Biochemist: The target is Sm protein F: MVGKEVIVKLKWGHEYKGYLVSFDSYFNLQLSGTQEFLNGAFEGSIGEVLIRTNNVLYVRKVPEDDGAAAA

The starting minibinder is: SIRFSQRMKYRLAQRILLRLLDLGEPVHVETLERMARAIDALGERPKSGPQDAIDFFIEQARREGLNEFLRIMREELIAVLKIHAAEEANN

Backbone model:
Amino acid sequence: MVGKEVIVKLKWGHEYKGYLVSFDSYFNLQLSGTQEFLNGAFEGSIGEVLIRTNNVLYVRKVPEDDGAAAA
Amino acid sequence: SIRFSQRMKYRLAQRILLRLLDLGEPVHVETLERMARAIDALGERPKSGPQDAIDFFIEQARREGLNEFLRIMREELIAVLKIHAAEEANN
């Protein structure tokens, strides 16, 4: 099942925190409910974003229990 | 024989990445790129059966330097092959 909350770090300093809703076999990543961070500073909510694999530095899962703490 | 479609490659990629994410460590782009190449290679020729597909995929994973993920990659390919066989039986 797709829909895990992840953080995608880009090679260029941006991070996107959102729900991984889709990706292809080349690992181009589609996120929803996405928050953008630049060098750790919150930049805004941007909804849906497609992240090309060539811009990715890494992807990691947000631990499952901490979503309630963000409320 | 087994011909890997884009749908099968997508399902395999999906299953593997979700398992890697559950390990709790960042999945670096180099790992993603190596995985993508190993998965894409499955479409280079038809496979004579499930064991041929598994042996081929594990060899590609080893050549890509994905040795720490071989168990996950094997398990998820087996799962995808089972889904494929069930879909073929149902048309």

Structural biologist: All structures and outcomes here are computed predictions, untested by experiment.

Biochemist: Is the binder with p.Gln14Ser, p.Leu17His, p.Leu32Trp and p.Met35Trp predicted to bind worse?

Structural biologist: Yes, far worse, so the starting sequence remains the working design. The original residues pack against the target's Phe23, Phe27 or both, but the candidate has no reliable placement. Polar replacements and bulky tryptophans may both suit this aromatic patch poorly.

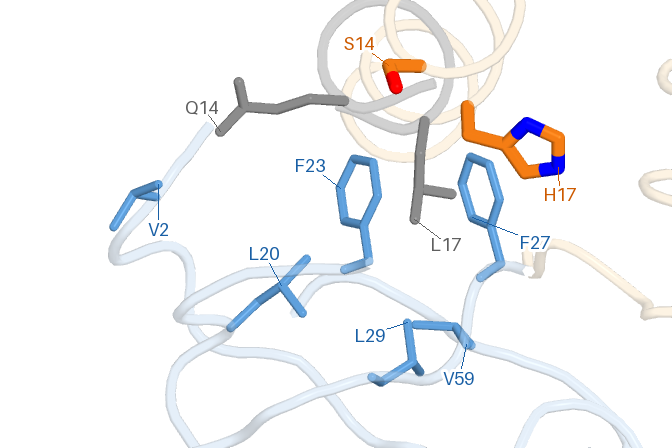
Binder changes p.Leu17His and p.Gln14Ser near target Phe23 and Phe27, with old side chains gray, new ones orange and target residues blue. Here and below, any dashes link polar atoms that lie close in one sampled model; the discussion ignores those that don't recur across predictions.

Biochemist: Would p.Leu18Met, p.Met35Leu and p.Asp40Asn hurt the predicted grip?

Structural biologist: No, they improve it, and all three enter the working design. In helix 1, Met18 trades the target's Met1 for Phe23 while keeping Lys4. In helix 2, Leu35 still meets target Phe27. Where Asp40 only grazes target Tyr26, Asn40 packs against it and hydrogen-bonds to target Ser25, including its backbone. An amide can donate hydrogen bonds, unlike a carboxylate, which may help.

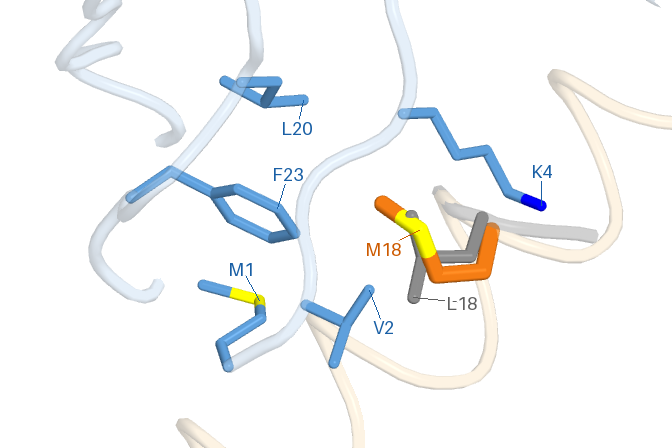
Change p.Leu18Met beside target Met1, Lys4 and Phe23.

Biochemist: Are p.Lys9Ala, p.Met18Ile, p.Glu33Arg and p.Asn40Asp likely to make it stickier?

Structural biologist: No, it is predicted to be less sticky, so we drop them. Ile18 leaves the target's Lys4 and Phe23 for Met1 and Val2, and Asp40 loses the bonds to target Ser25. Arg33 brings positive charge near target Lys11, which probably repels it. Position 9 stays peripheral.

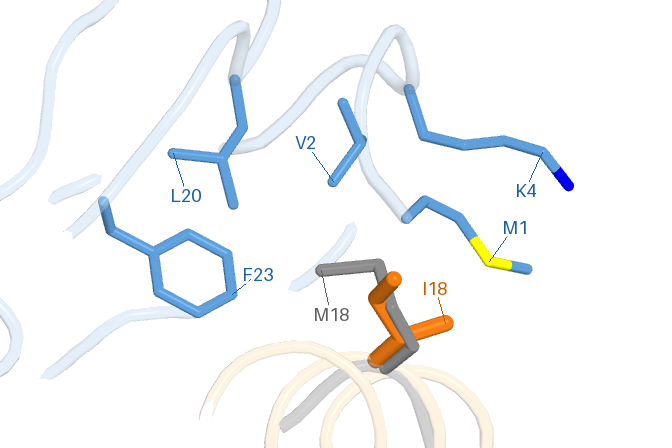
Change p.Met18Ile near target Met1, Val2, Lys4 and Phe23.

Biochemist: Evaluate p.Ala13Met, p.Leu17Phe, p.Leu32Ile and p.Ala36Pro: better, worse or equivalent?

Structural biologist: About equivalent in the model, and none is kept. Met13 adds target Phe23, Phe17 adds target Leu20 and Val59, and Ile32 retains target Phe27. However, Pro36 loses target Tyr26, and binder Asn40 no longer bonds to target Ser25. Proline may distort helix 2, offsetting the extra packing.

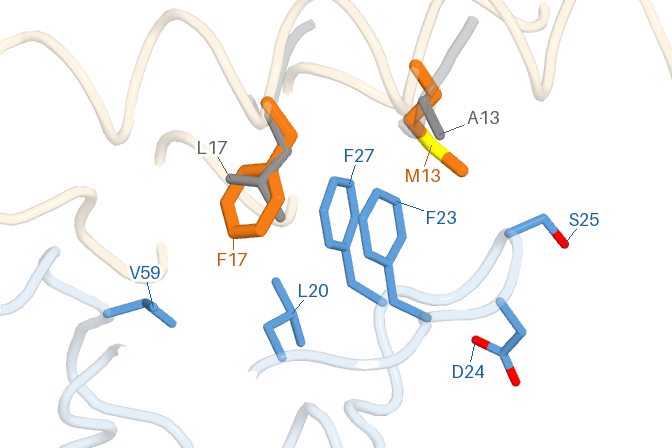
Changes p.Leu17Phe and p.Ala13Met near target Leu20, Phe23, Phe27 and Val59.

Biochemist: Do p.Tyr10Asp, p.Gln14Met, p.Leu17Phe and p.Leu32Met make a better binder?

Structural biologist: No, predicted binding is much the same, so the working design stands. Asp10 hydrogen-bonds to the target's Ser25 backbone, where tyrosine only packs. Met14 keeps glutamine's partners, Phe17 again reaches target Leu20 and Val59, and Met32 adds target Val56 and Val59. The added contacts bring no clear net benefit.

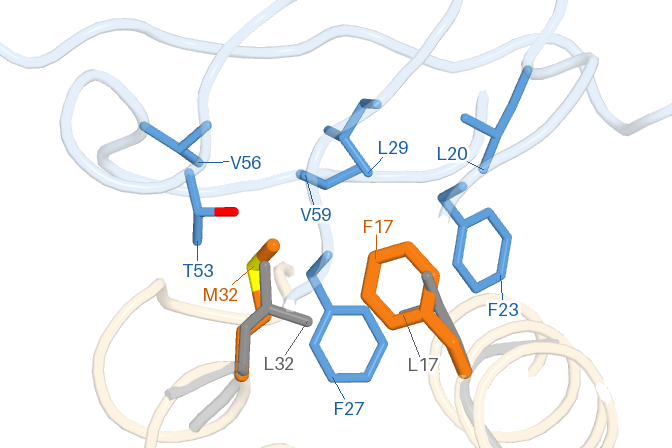
Changes p.Leu17Phe and p.Leu32Met near target Leu20, Phe27, Val56 and Val59.

Biochemist: Is a candidate with p.Met18Asp, p.Pro26Trp and p.His28Leu going to bind worse?

Structural biologist: Yes, far worse by prediction, and it is discarded. Asp18 forms a salt bridge with target Lys4 but gives up target Phe23. In the binder's loop, Trp26 keeps proline's partners, target Tyr58 and Arg60, while Leu28 largely loses Tyr58. Lost packing and a less rigid loop may outweigh the charge pair.

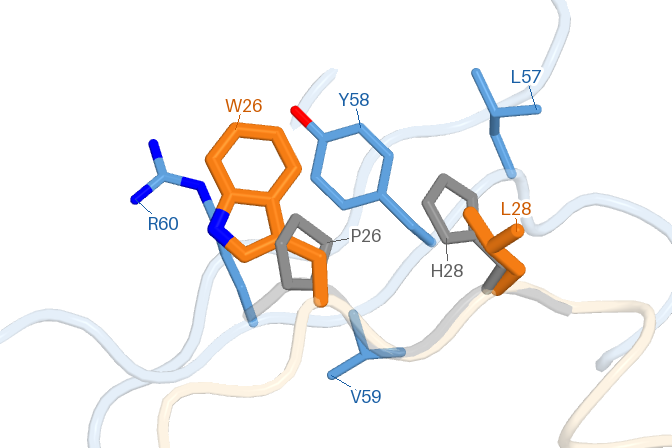
Changes p.Pro26Trp and p.His28Leu beside target Tyr58 and Arg60.

Biochemist: Would p.Tyr10Asp with p.Glu33Phe weaken the modelled grip?

Structural biologist: No, it strengthens, and both join the working design. Asp10 again bonds to the target's Ser25 backbone, and binder Gln6 also bonds to that serine. Phe33 rests on target Thr53 and Asn54, whereas glutamate only brushes Thr53. Its broad ring may cover that short helix better, though neither change is isolated.

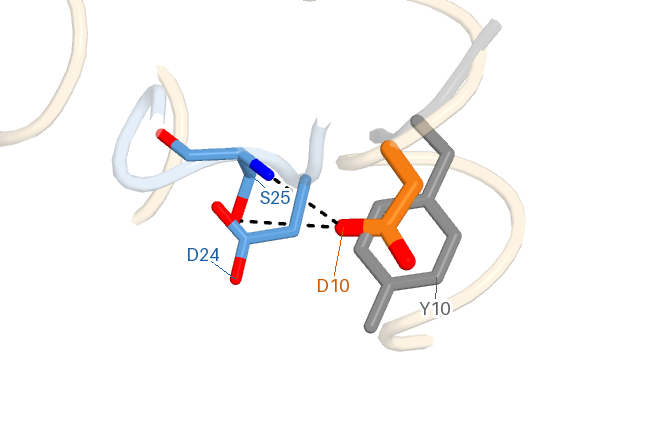
Change p.Tyr10Asp beside target Asp24 and Ser25.

Biochemist: Are p.Lys9Asp, p.Glu25Lys and p.Val29Leu likely to add stickiness?

Structural biologist: No, predicted binding falls sharply, so they are left out. Leu29 keeps its backbone bond to target Leu57 but stops packing against it, perhaps fitting less snugly than valine. Positions 9 and 25 remain marginal, yet binder Gln6 and Asn40 both lose their bonds to target Ser25.

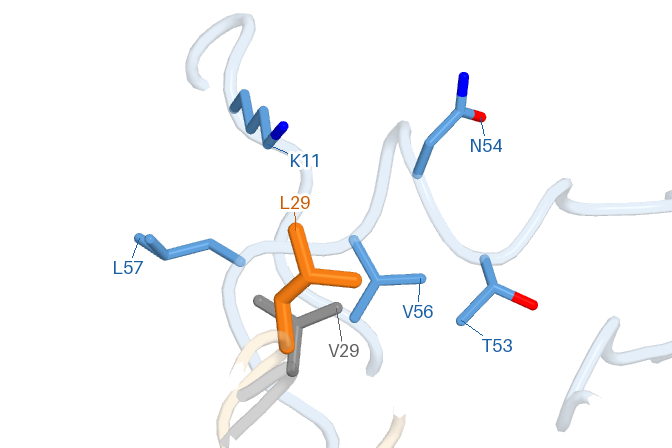
Change p.Val29Leu near target Thr53, Val56 and Leu57.

Biochemist: How do p.Lys9Arg, p.Lys47Ile, p.Gln60His and p.Arg71Pro compare: better, worse or equivalent?

Structural biologist: Better, according to the prediction, and all four carry forward. Arg9, like lysine, merely skims target Ser25, and the other positions make no persistent target contact before or after. The contacts don't explain this gain.

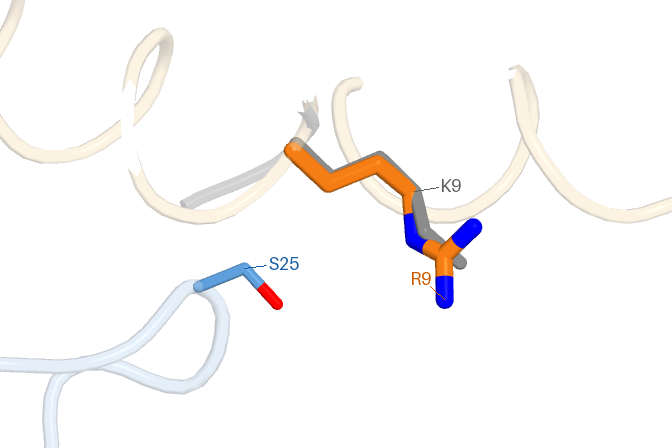
Change p.Lys9Arg near target Ser25.

Biochemist: Do p.Asp10Glu and p.Leu21Asn improve the binder?

Structural biologist: No, it is predicted to be much worse, and both are dropped. The longer Glu10 loses the bond to the target's Ser25 backbone. Leu21, in helix 1, packs against target Lys4, Val59 and Arg60, while Asn21 makes only glancing contact. Valine and the carbon stems of those basic residues probably prefer a nonpolar partner.

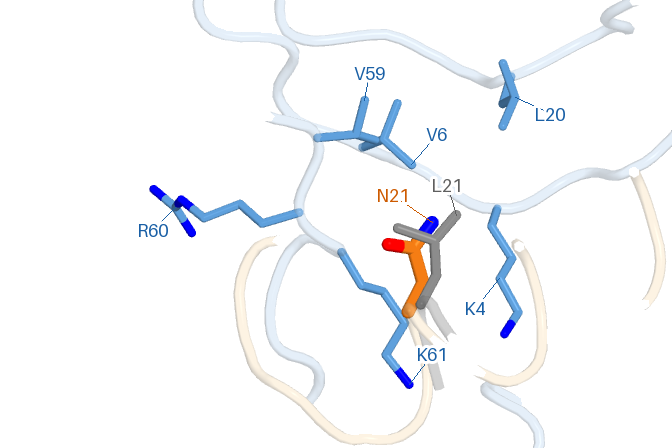
Change p.Leu21Asn near target Lys4, Val59 and Arg60.

Biochemist: Will p.Ile39Tyr with p.Asn40Gly bind worse?

Structural biologist: Yes, the computed loss is large, so neither stays. Tyr39 still meets target Phe27, as isoleucine does, but Gly40 gives up the target's Ser25 and Tyr26. Glycine has no side chain to bond with and may also loosen helix 2.

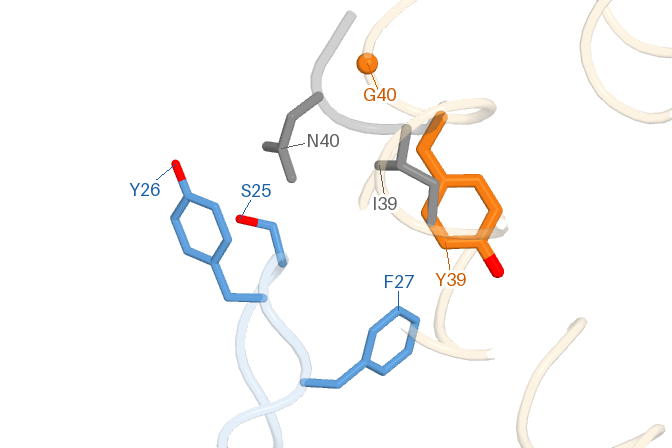
Changes p.Ile39Tyr and p.Asn40Gly near target Ser25, Tyr26 and Phe27.

Biochemist: Would p.Gln6Leu, p.Val27Ile, p.Leu32Met and p.Glu75Arg hurt the grip?

Structural biologist: Yes, it is predicted to weaken greatly, and we keep none. Leucine cannot replace Gln6's side-chain bond to target Ser25. Ile27 preserves the backbone bond to target Val59, Met32 trades target Thr53 for Leu29 and Val59, and position 75 stays off the interface. Met32 also appears in an earlier neutral candidate, so the cause is uncertain.

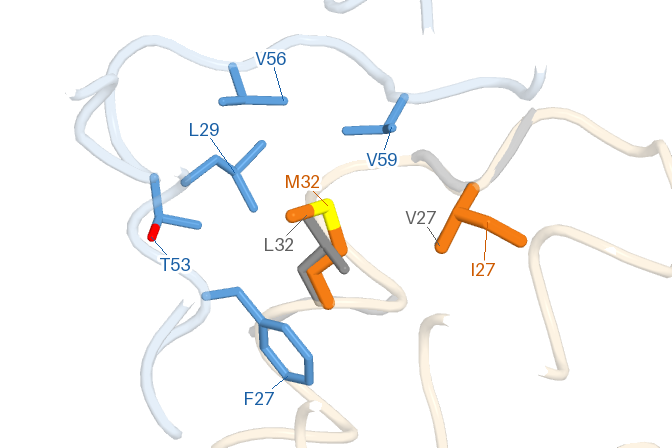
Changes p.Leu32Met and p.Val27Ile near target Phe27, Leu29, Thr53 and Val59.

Biochemist: Are p.Asp10Ser and p.Ala13Val likely to make it stickier?

Structural biologist: No, far less sticky in the model, so the working design is unchanged. Ser10 loses the target's Asp24 and Ser25, while Val13 shifts from target Ser25 to Phe23, keeping Phe27. Serine may be too short, and branched valine may sit awkwardly in helix 1.

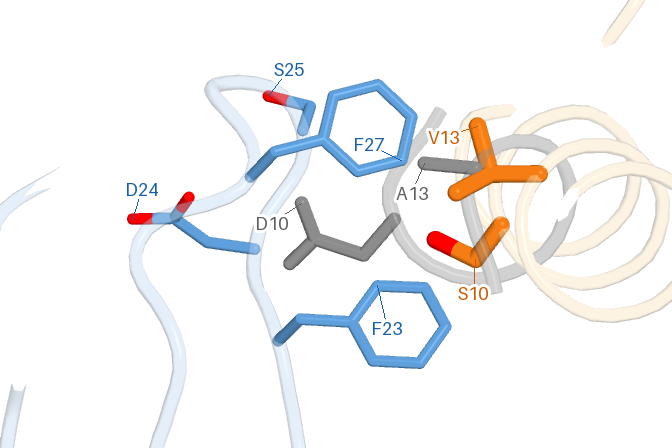
Changes p.Ala13Val and p.Asp10Ser near target Phe23, Asp24, Ser25 and Phe27.

Biochemist: Evaluate p.Leu21Val with p.Val27Asp: better, worse or equivalent?

Structural biologist: Much worse by prediction, and both are set aside. Val21 meets target Lys61 but loses Lys4, Val59 and Arg60, suggesting that leucine's reach matters too. Asp27 keeps the backbone bond to target Val59, though a charge beside that nonpolar residue may be costly.

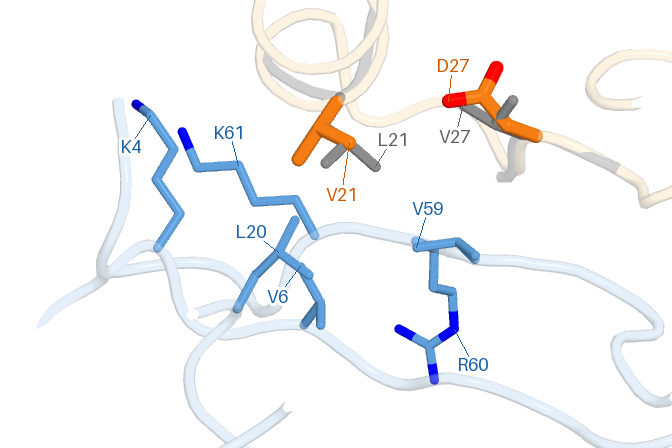
Changes p.Leu21Val and p.Val27Asp near target Lys4, Val59, Arg60 and Lys61.

Biochemist: Do p.Asp10Asn, p.Val29Tyr and p.Asn40His make a better binder?

Structural biologist: No, a worse one in the model, so none carries forward. Asn10 and His40 both preserve hydrogen bonding to target Ser25. Tyr29 keeps its backbone bond, but its packing moves from target Val56 and Leu57 to Lys11 and Asn54. The ring may be too large for valine's niche.

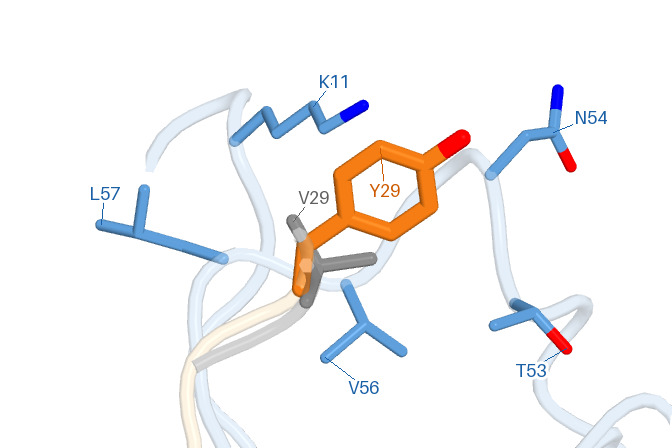
Change p.Val29Tyr near target Lys11, Asn54, Val56 and Leu57.

Biochemist: Is a candidate with p.Asp10Asn, p.Met18Leu, p.Asn40Asp and p.Ala79Val going to bind worse?

Structural biologist: Yes, it is predicted to, and it is not kept. Asn10 still bonds to target Ser25, Leu18 retains target Lys4 and Phe23, and position 79 stays away from the target. Asp40 bonds to target Tyr26 but again loses Ser25, a plausible contributor.

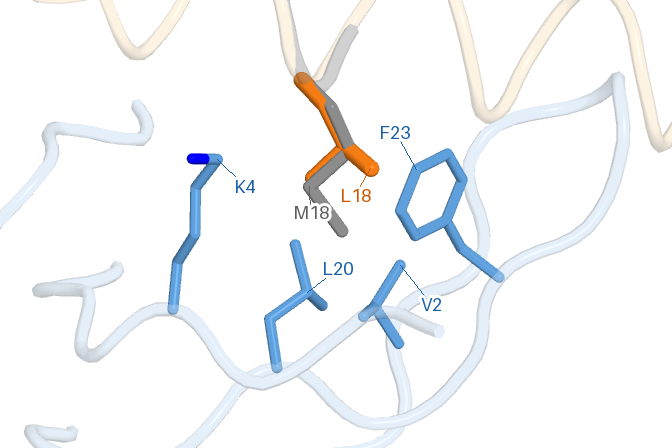
Change p.Met18Leu beside target Val2, Lys4 and Phe23.

Biochemist: Which design is best overall?

Structural biologist: The one carrying p.Lys9Arg, p.Tyr10Asp, p.Leu18Met, p.Glu33Phe, p.Met35Leu, p.Asp40Asn, p.Lys47Ile, p.Gln60His and p.Arg71Pro. It is predicted to bind far better than the start, with a confidently modelled interface.

Its sequence is: SIRFSQRMRDRLAQRILMRLLDLGEPVHVETLFRLARAINALGERPISGPQDAIDFFIEHARREGLNEFLPIMREELIAVLKIHAAEEANN

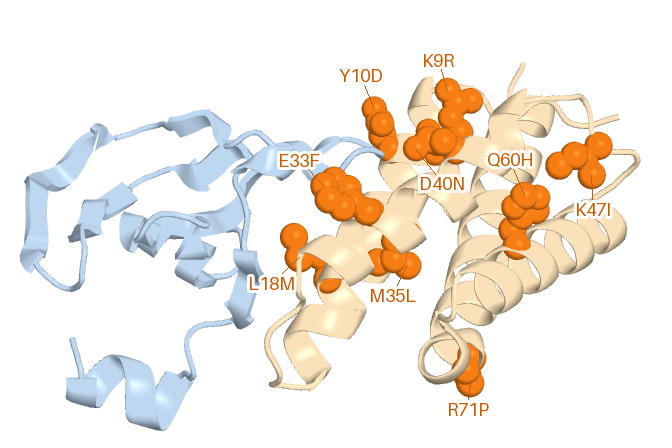
The final complex, with the target pale blue, the binder pale orange and side chains that differ from the start as orange spheres.

Biochemist: What does this target want from a binder?

Structural biologist: The predictions favor nonpolar cover for the target's Phe23 and Phe27, supplied by binder Ala13, Leu17, Met18, Leu32, Leu35, Ala36 and Ile39. Around target Ser25, they favor hydrogen-bonding side chains: binder Gln6, Asp10 and Asn40.

Binder Val27 and Val29 bond backbone to backbone with the target's Val59 and Leu57, while binder Pro26 and His28 rest on target Tyr58. Nearby, the favored design has Leu21 against target Val59, Phe33 against target Thr53, and acidic Asp22 paired with target Lys4 and Lys61.

Because changes come in groups, the cautions are inferences. The predictions disfavor shorter or polar residues at binder position 21, larger ones at 29, aspartate or glycine at 40, positive charge near target Lys11, and paired tryptophans at 32 and 35.